The target is A2Y10_06775, a UPF0102 family protein from Planctomycetota, or possibly one domain of it. Its site spans several strands, one face of a helix and the neighboring loops. The binder is a nanobody of 126 residues.

Target sequence: MSDAHLLGQWGQKQCEKFYKVKGFKTLTRNFACRTGEIDLIMGKSDGTIVFVEVKTRKSEKFAQAESAISYSKKLRMTKAARLFVNKYKLENNPLRFDVVIVIPNEKGKAEIRHYENAFVPL

Starting nanobody: QVQLQESGGGLVQAGGSLRLSCAASGSTFSPFGEGWYRQAPGKEREFVAGIILGVIRNYADSVKGRFTISRDNAKNTVYLQMNSLKPEDTAVYYCAVIVVDTRTFRLREGSEKIYWGQGTQVTVSS

Co-folded model of the target and the binder:
Amino acid sequence: MSDAHLLGQWGQKQCEKFYKVKGFKTLTRNFACRTGEIDLIMGKSDGTIVFVEVKTRKSEKFAQAESAISYSKKLRMTKAARLFVNKYKLENNPLRFDVVIVIPNEKGKAEIRHYENAFVPL
Amino acid sequence: QVQLQESGGGLVQAGGSLRLSCAASGSTFSPFGEGWYRQAPGKEREFVAGIILGVIRNYADSVKGRFTISRDNAKNTVYLQMNSLKPEDTAVYYCAVIVVDTRTFRLREGSEKIYWGQGTQVTVSS
Repeated sequence: MSDAHLLGQWGQKQCEKFYKVKGFKTLTRNFACRTGEIDLIMGKSDGTIVFVEVKTRKSEKFAQAESAISYSKKLRMTKAARLFVNKYKLENNPLRFDVVIVIPNEKGKAEIRHYENAFVPL
Repeated sequence: QVQLQESGGGLVQAGGSLRLSCAASGSTFSPFGEGWYRQAPGKEREFVAGIILGVIRNYADSVKGRFTISRDNAKNTVYLQMNSLKPEDTAVYYCAVIVVDTRTFRLREGSEKIYWGQGTQVTVSS
């Protein structure tokens, strides 16, 4: 198991904790279909669904350089989200796409950069 | 294996109420979601209400504000409280349970299994 893989898993767990403090529950991790994928899908009891791209970076220098999400990634997330919404009949629920960048600090804790509504579905 | 037993259907006058129950039996499981669907004569089965992981509820527009889905985890039972019933609510109501591999919280297209109940008739008279 590579160090990059372990860092990614750690970052995703930190992202989940961040949302759980805000009253969200994890609906699924690493949702995949033939045409796309989503790192995390979070839900809150008020009906809000959040589709999250999680980026884990070693330092703030890398986080600044990689804050943008590519068109190809937006498209893949949009396709996966549409399938999820149609399958579970969530068309009437509030939906959004977030990007979260997770950076370990020197104390081994996570610094979170949260970009709410980072893009609209394509 | 999961078996679903609906109950609580029947004949009721318009404006009345019914509470449908769906008891799950078989092996212990943690469903991803539960829901209610209905099918009127000559029509396709349509979504009524759903609940995902006990947190996210969704309703068809035609029932929003009148129907409430809920779950009793101790009894493995899902309920549909139907208030202010109308003749157009007349249908066979089916319980559905969606089971996925939740050990990793990973949902893949085509990996879920949907179990259906046999249905319970609801008839709303004018």

Residues are numbered sequentially along each chain, not by an antibody scheme. All structures and outcomes here are computed, and none was measured in an experiment. Each design changes the parent, meaning the best nanobody so far, and is compared with it.

What does F105Y/E112Y do in CDR3?

Result: The design is predicted to bind much more weakly and has no reliable pose. In the parent, F105 only grazes target R29, while E112 forms a salt bridge with target K87. Tyrosine cannot supply that negative charge, a possible cause, though neither change is isolated.

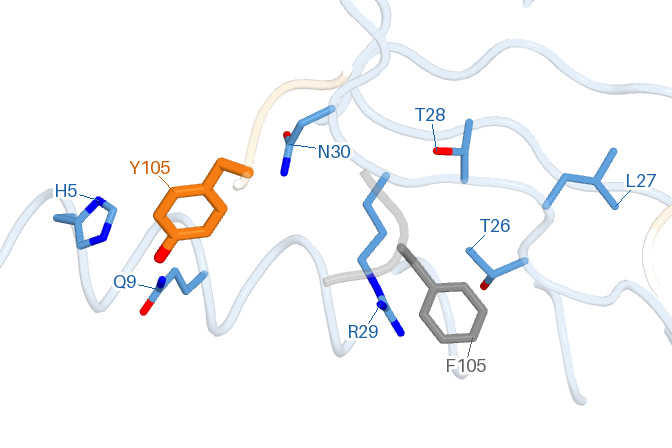
F105Y overlaid on the parent's pose near target T26 to N30, with the old side chain gray, the new one orange and target residues blue. Only one of the repeated predictions is pictured each time, with dashes for its possible hydrogen bonds; the discussion ignores those that don't recur across predictions.

What about F105H alone?

Result: Predicted binding is about the same, so the parent stays. Where phenylalanine brushed target R29, the smaller, more polar histidine hydrogen-bonds through its backbone to target T28 and R29. These added bonds bring no clear gain.

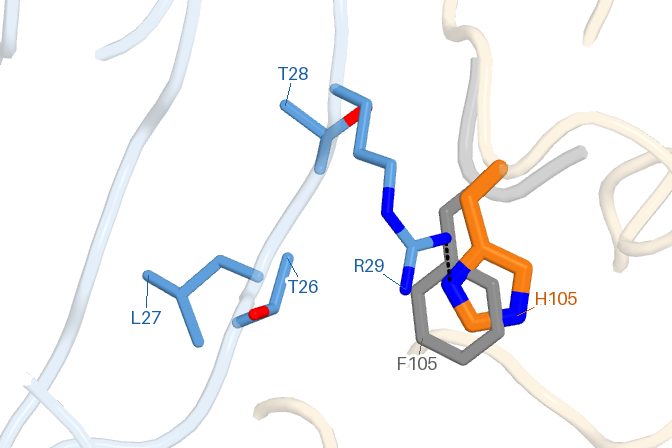
F105H beside target T26, L27, T28 and R29.

How does F32L/I52Y/I56K fare, spanning CDR1 and CDR2?

Result: It is predicted to bind far more weakly, with no dependable pose. The parent's F32 rests against target F84 and Y88, I52 against Y88 and L90, and I56 against a patch including L27 and I49. Losing a ring, adding bulk or putting charge into this largely nonpolar contact could each be responsible.

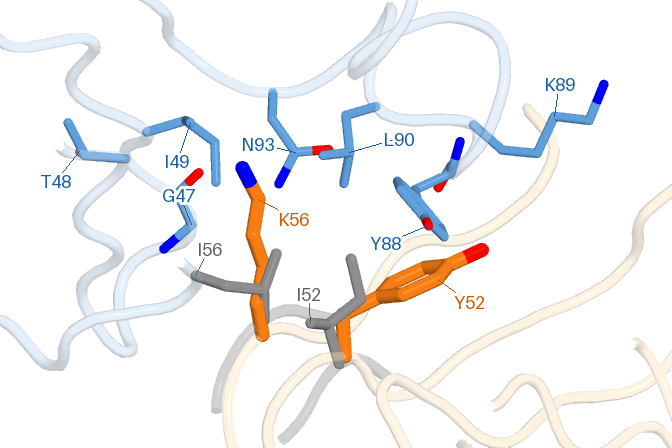
I56K and I52Y overlaid on the parent's pose near target I49, Y88, L90 and N93.

What if F32L comes with N58L in CDR2 and E109W in CDR3?

Result: This design is also predicted to bind much more weakly, and its placement is uncertain. Leucine cannot make N58's side-chain hydrogen bond to the target K89 backbone, and tryptophan may crowd the spot where E109 meets target A32, C33 and L83. F32L is shared with the previous design but is never tested alone.

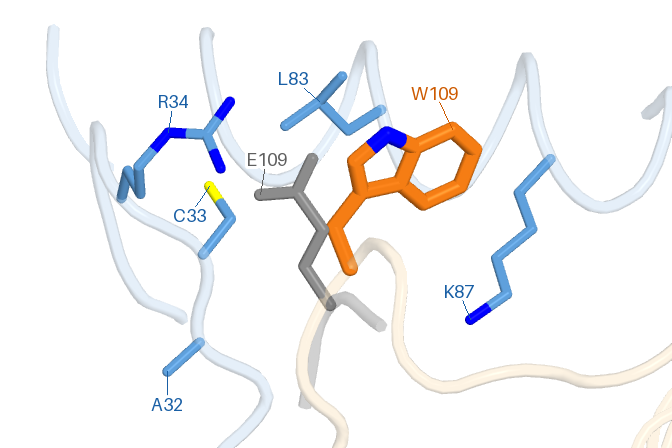
E109W near target A32, C33, R34, L83 and K87.

What happens with L53R/V55G in CDR2 plus E112D?

Result: Predicted binding hardly moves, and the parent is kept. R53 hydrogen-bonds to the target L27 backbone, replacing leucine's packing there and its bond to K25. G55 gives up valine's packing against target K25, K44 and S45. D112 keeps the K87 salt bridge and adds a hydrogen bond to target Y88. Gains and losses may cancel.

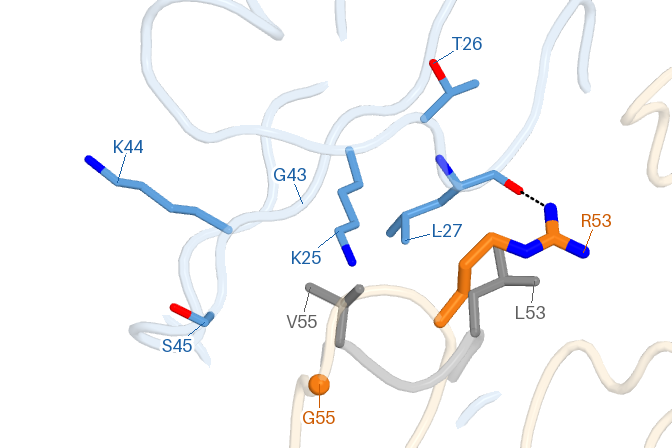
L53R and V55G near target K25, L27, K44 and S45.

What does trimming a CDR3 side chain with L107A do?

Result: The design is predicted to bind about as tightly as the parent, which stays. Alanine loses leucine's packing against target T28 and F31 but keeps the backbone hydrogen bond with A32. That packing seems dispensable.

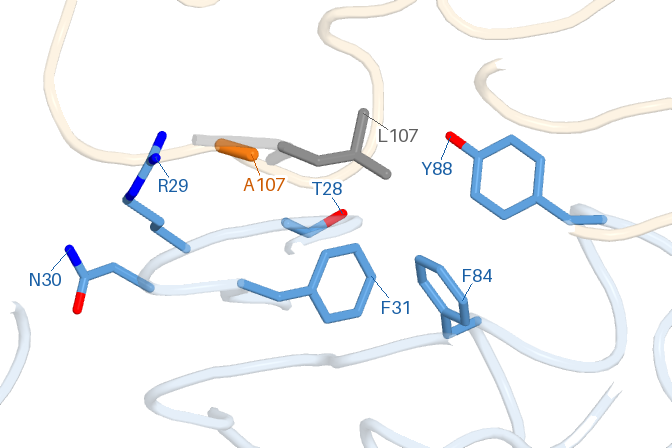
L107A near target T28, F31, F84 and Y88.

And L107I, which moves the side chain's branch point?

Result: Predicted binding is again essentially level, and the change is not kept. Isoleucine still lies against target T28 and F31, but its backbone bonds to T28 instead of A32. The position appears to tolerate several aliphatic shapes.

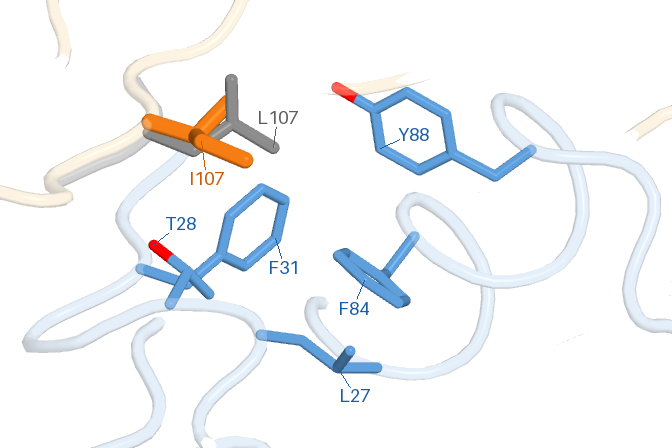
L107I near target T28, F31, F84 and Y88.

What follows from R57G in CDR2?

Result: The design is predicted to bind more weakly. Arginine has only a glancing contact with target N93, and glycine gains a backbone hydrogen bond to it, so the contacts do not explain the drop. Glycine may make the loop too flexible.

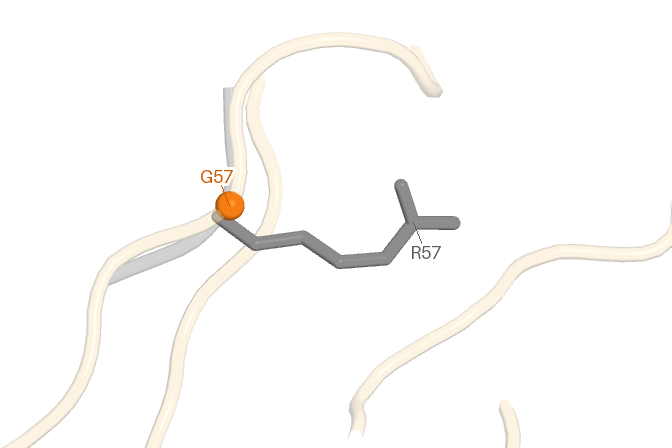
R57G, with no target residue close enough to be drawn.

How does the nanobody respond to L53D/L107P?

Result: It is predicted to bind far more weakly, with no trustworthy pose. Aspartate brings a negative charge to where L53 lay against target L27. Proline lacks a backbone NH and could disturb position 107's pairing with target A32. Either might account for the loss.

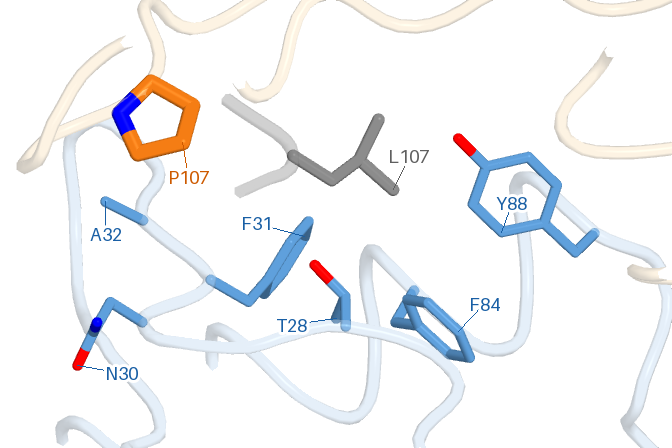
L107P overlaid on the parent's pose near target T28, F31 and A32.

What comes of F105L/I114T, both in CDR3?

Result: The design is predicted to bind more tightly and becomes the parent. Unlike F105, L105 nestles against target T26 and makes backbone hydrogen bonds to T28 and R29. Histidine made those bonds without a gain, so the nonpolar contact may be what matters. Position 114 has no steady target contact before or after, but an indirect contribution cannot be excluded.

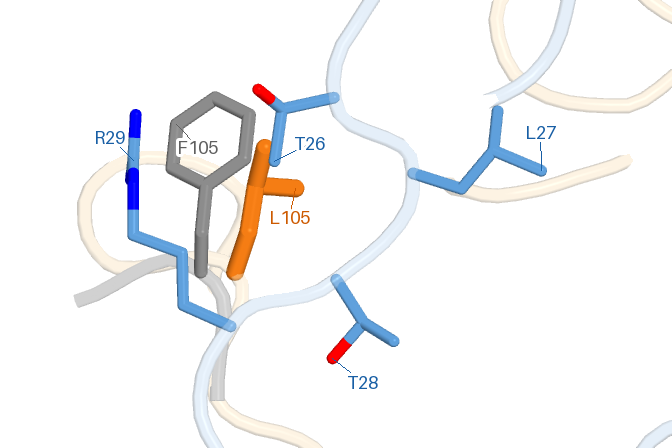
F105L beside target T26, L27, T28 and R29.

What does Y59P/T104S/E112D do across CDR2 and CDR3?

Result: This combination is predicted to bind more tightly, and all three changes carry forward. P59 and S104 keep their backbone bonds to target N92 and R29, respectively. The shorter D112 retains the K87 salt bridge and now hydrogen-bonds to and touches target Y88. CDR2 also shifts its contacts: I56 leaves target L27 and bonds to N93, while R57 bonds to the Y88 backbone. E112D appeared earlier in a design with no net gain, so it cannot take sole credit.

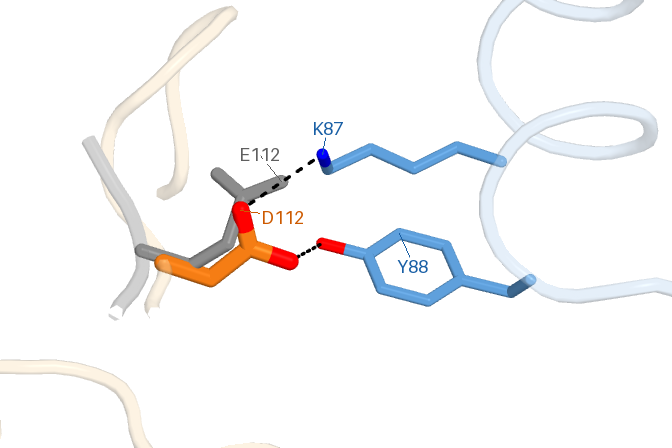
E112D beside target K87 and Y88.

What about larger CDR2 side chains, L53F/G54A/N58Y?

Result: The design is predicted to bind much more weakly. F53 still touches target L27 but loses the backbone bond to K25, and A54, like glycine, only skims K25 and S45. Y58 trades asparagine's bond to the target N92 backbone for one to D46. In CDR3, L107 loses its bond with target A32 and E109 its contact with L83, suggesting that the added bulk shifts the whole nanobody.

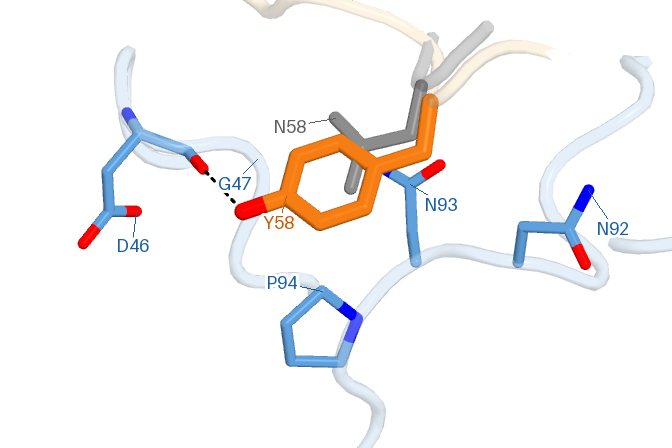
N58Y near target D46, G47, N92, N93 and P94.

How does F32T/V55K compare with the parent?

Result: It is predicted to bind far more weakly, and no pose is well defined. Threonine removes the ring that met target Y88. Lysine replaces a valine lying against target G43 and K44, where its positive charge may be repelled. The two effects cannot be separated.

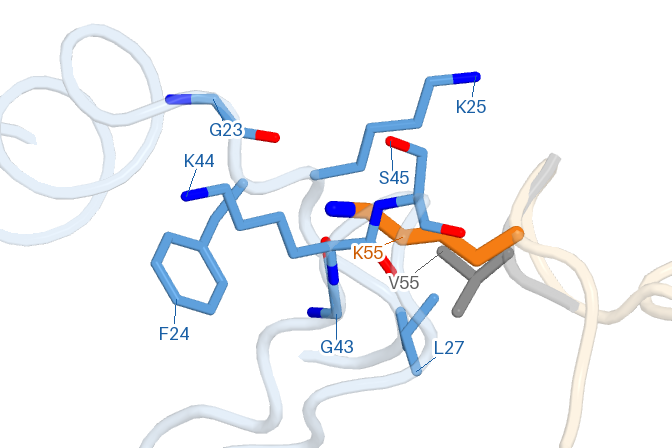
V55K overlaid on the parent's pose near target K25, G43, K44 and S45.

What if L105F/D112E restores two starting residues?

Result: The design is predicted to bind more weakly. F105 touches target R29 but loses leucine's packing against T26 and L27 and its backbone bonds. E112 keeps the K87 salt bridge but lets go of target Y88. Binder L107 and E109 also lose their bonds with target A32. This supports L105 and D112 as a pair, without ranking them.

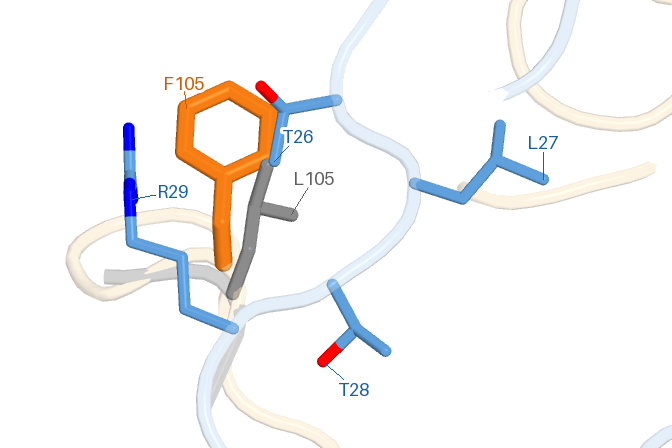
L105F beside target T26, L27, T28 and R29.

What does F32W do in CDR1?

Result: This single change is predicted to make the nanobody bind more tightly, and it is kept. The parent's F32 contacts only target Y88, whereas tryptophan covers F84 too and hydrogen-bonds to the L27 backbone. Its broader ring and NH donor probably suit this aromatic patch beside a strand. The gain comes even though binder L105 and L107 lose backbone bonds to target T28.

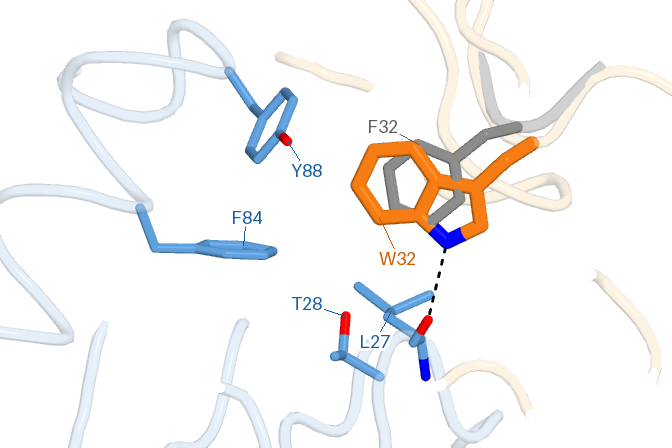
F32W near target L27, T28, F84 and Y88.

The best design overall carries F32W/Y59P/T104S/F105L/E112D/I114T. It is predicted to bind much more tightly than the starting nanobody, and its modelled interface is confident.

Final nanobody: QVQLQESGGGLVQAGGSLRLSCAASGSTFSPWGEGWYRQAPGKEREFVAGIILGVIRNPADSVKGRFTISRDNAKNTVYLQMNSLKPEDTAVYYCAVIVVDTRSLRLREGSDKTYWGQGTQVTVSS

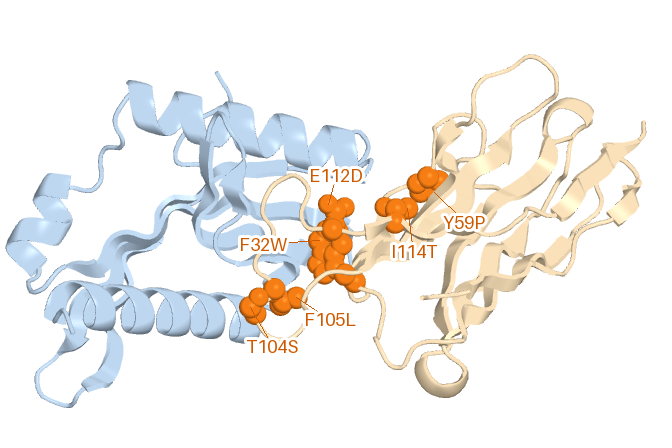
The final complex, with the target pale blue, the binder pale orange and the side chains that differ from the start as orange spheres.

For this target, the predictions favor a large aromatic at binder position 32, with tryptophan covering target F84 and Y88 and bonding to the L27 backbone. In CDR3 they favor leucine at 105 against target T26, together with aspartate at 112 reaching K87 and Y88. Binder positions 107 and 109 pair with the target backbone at A32, and 107 accepts alanine, leucine or isoleucine. In CDR2, the favored arrangement has aliphatic residues at 52 and 53 against target L27, arginine at 57, and asparagine at 58 bonding to the N92 backbone.

The predictions argue against glycine at 57. They also disfavor designs that shrink 32, remove the acid at 109 or 112, put proline at 107, or give CDR2 bulky aromatics, aspartate at 53 or lysine at 55 or 56. Those changes appear only in combinations, so each is a caution rather than an established cause.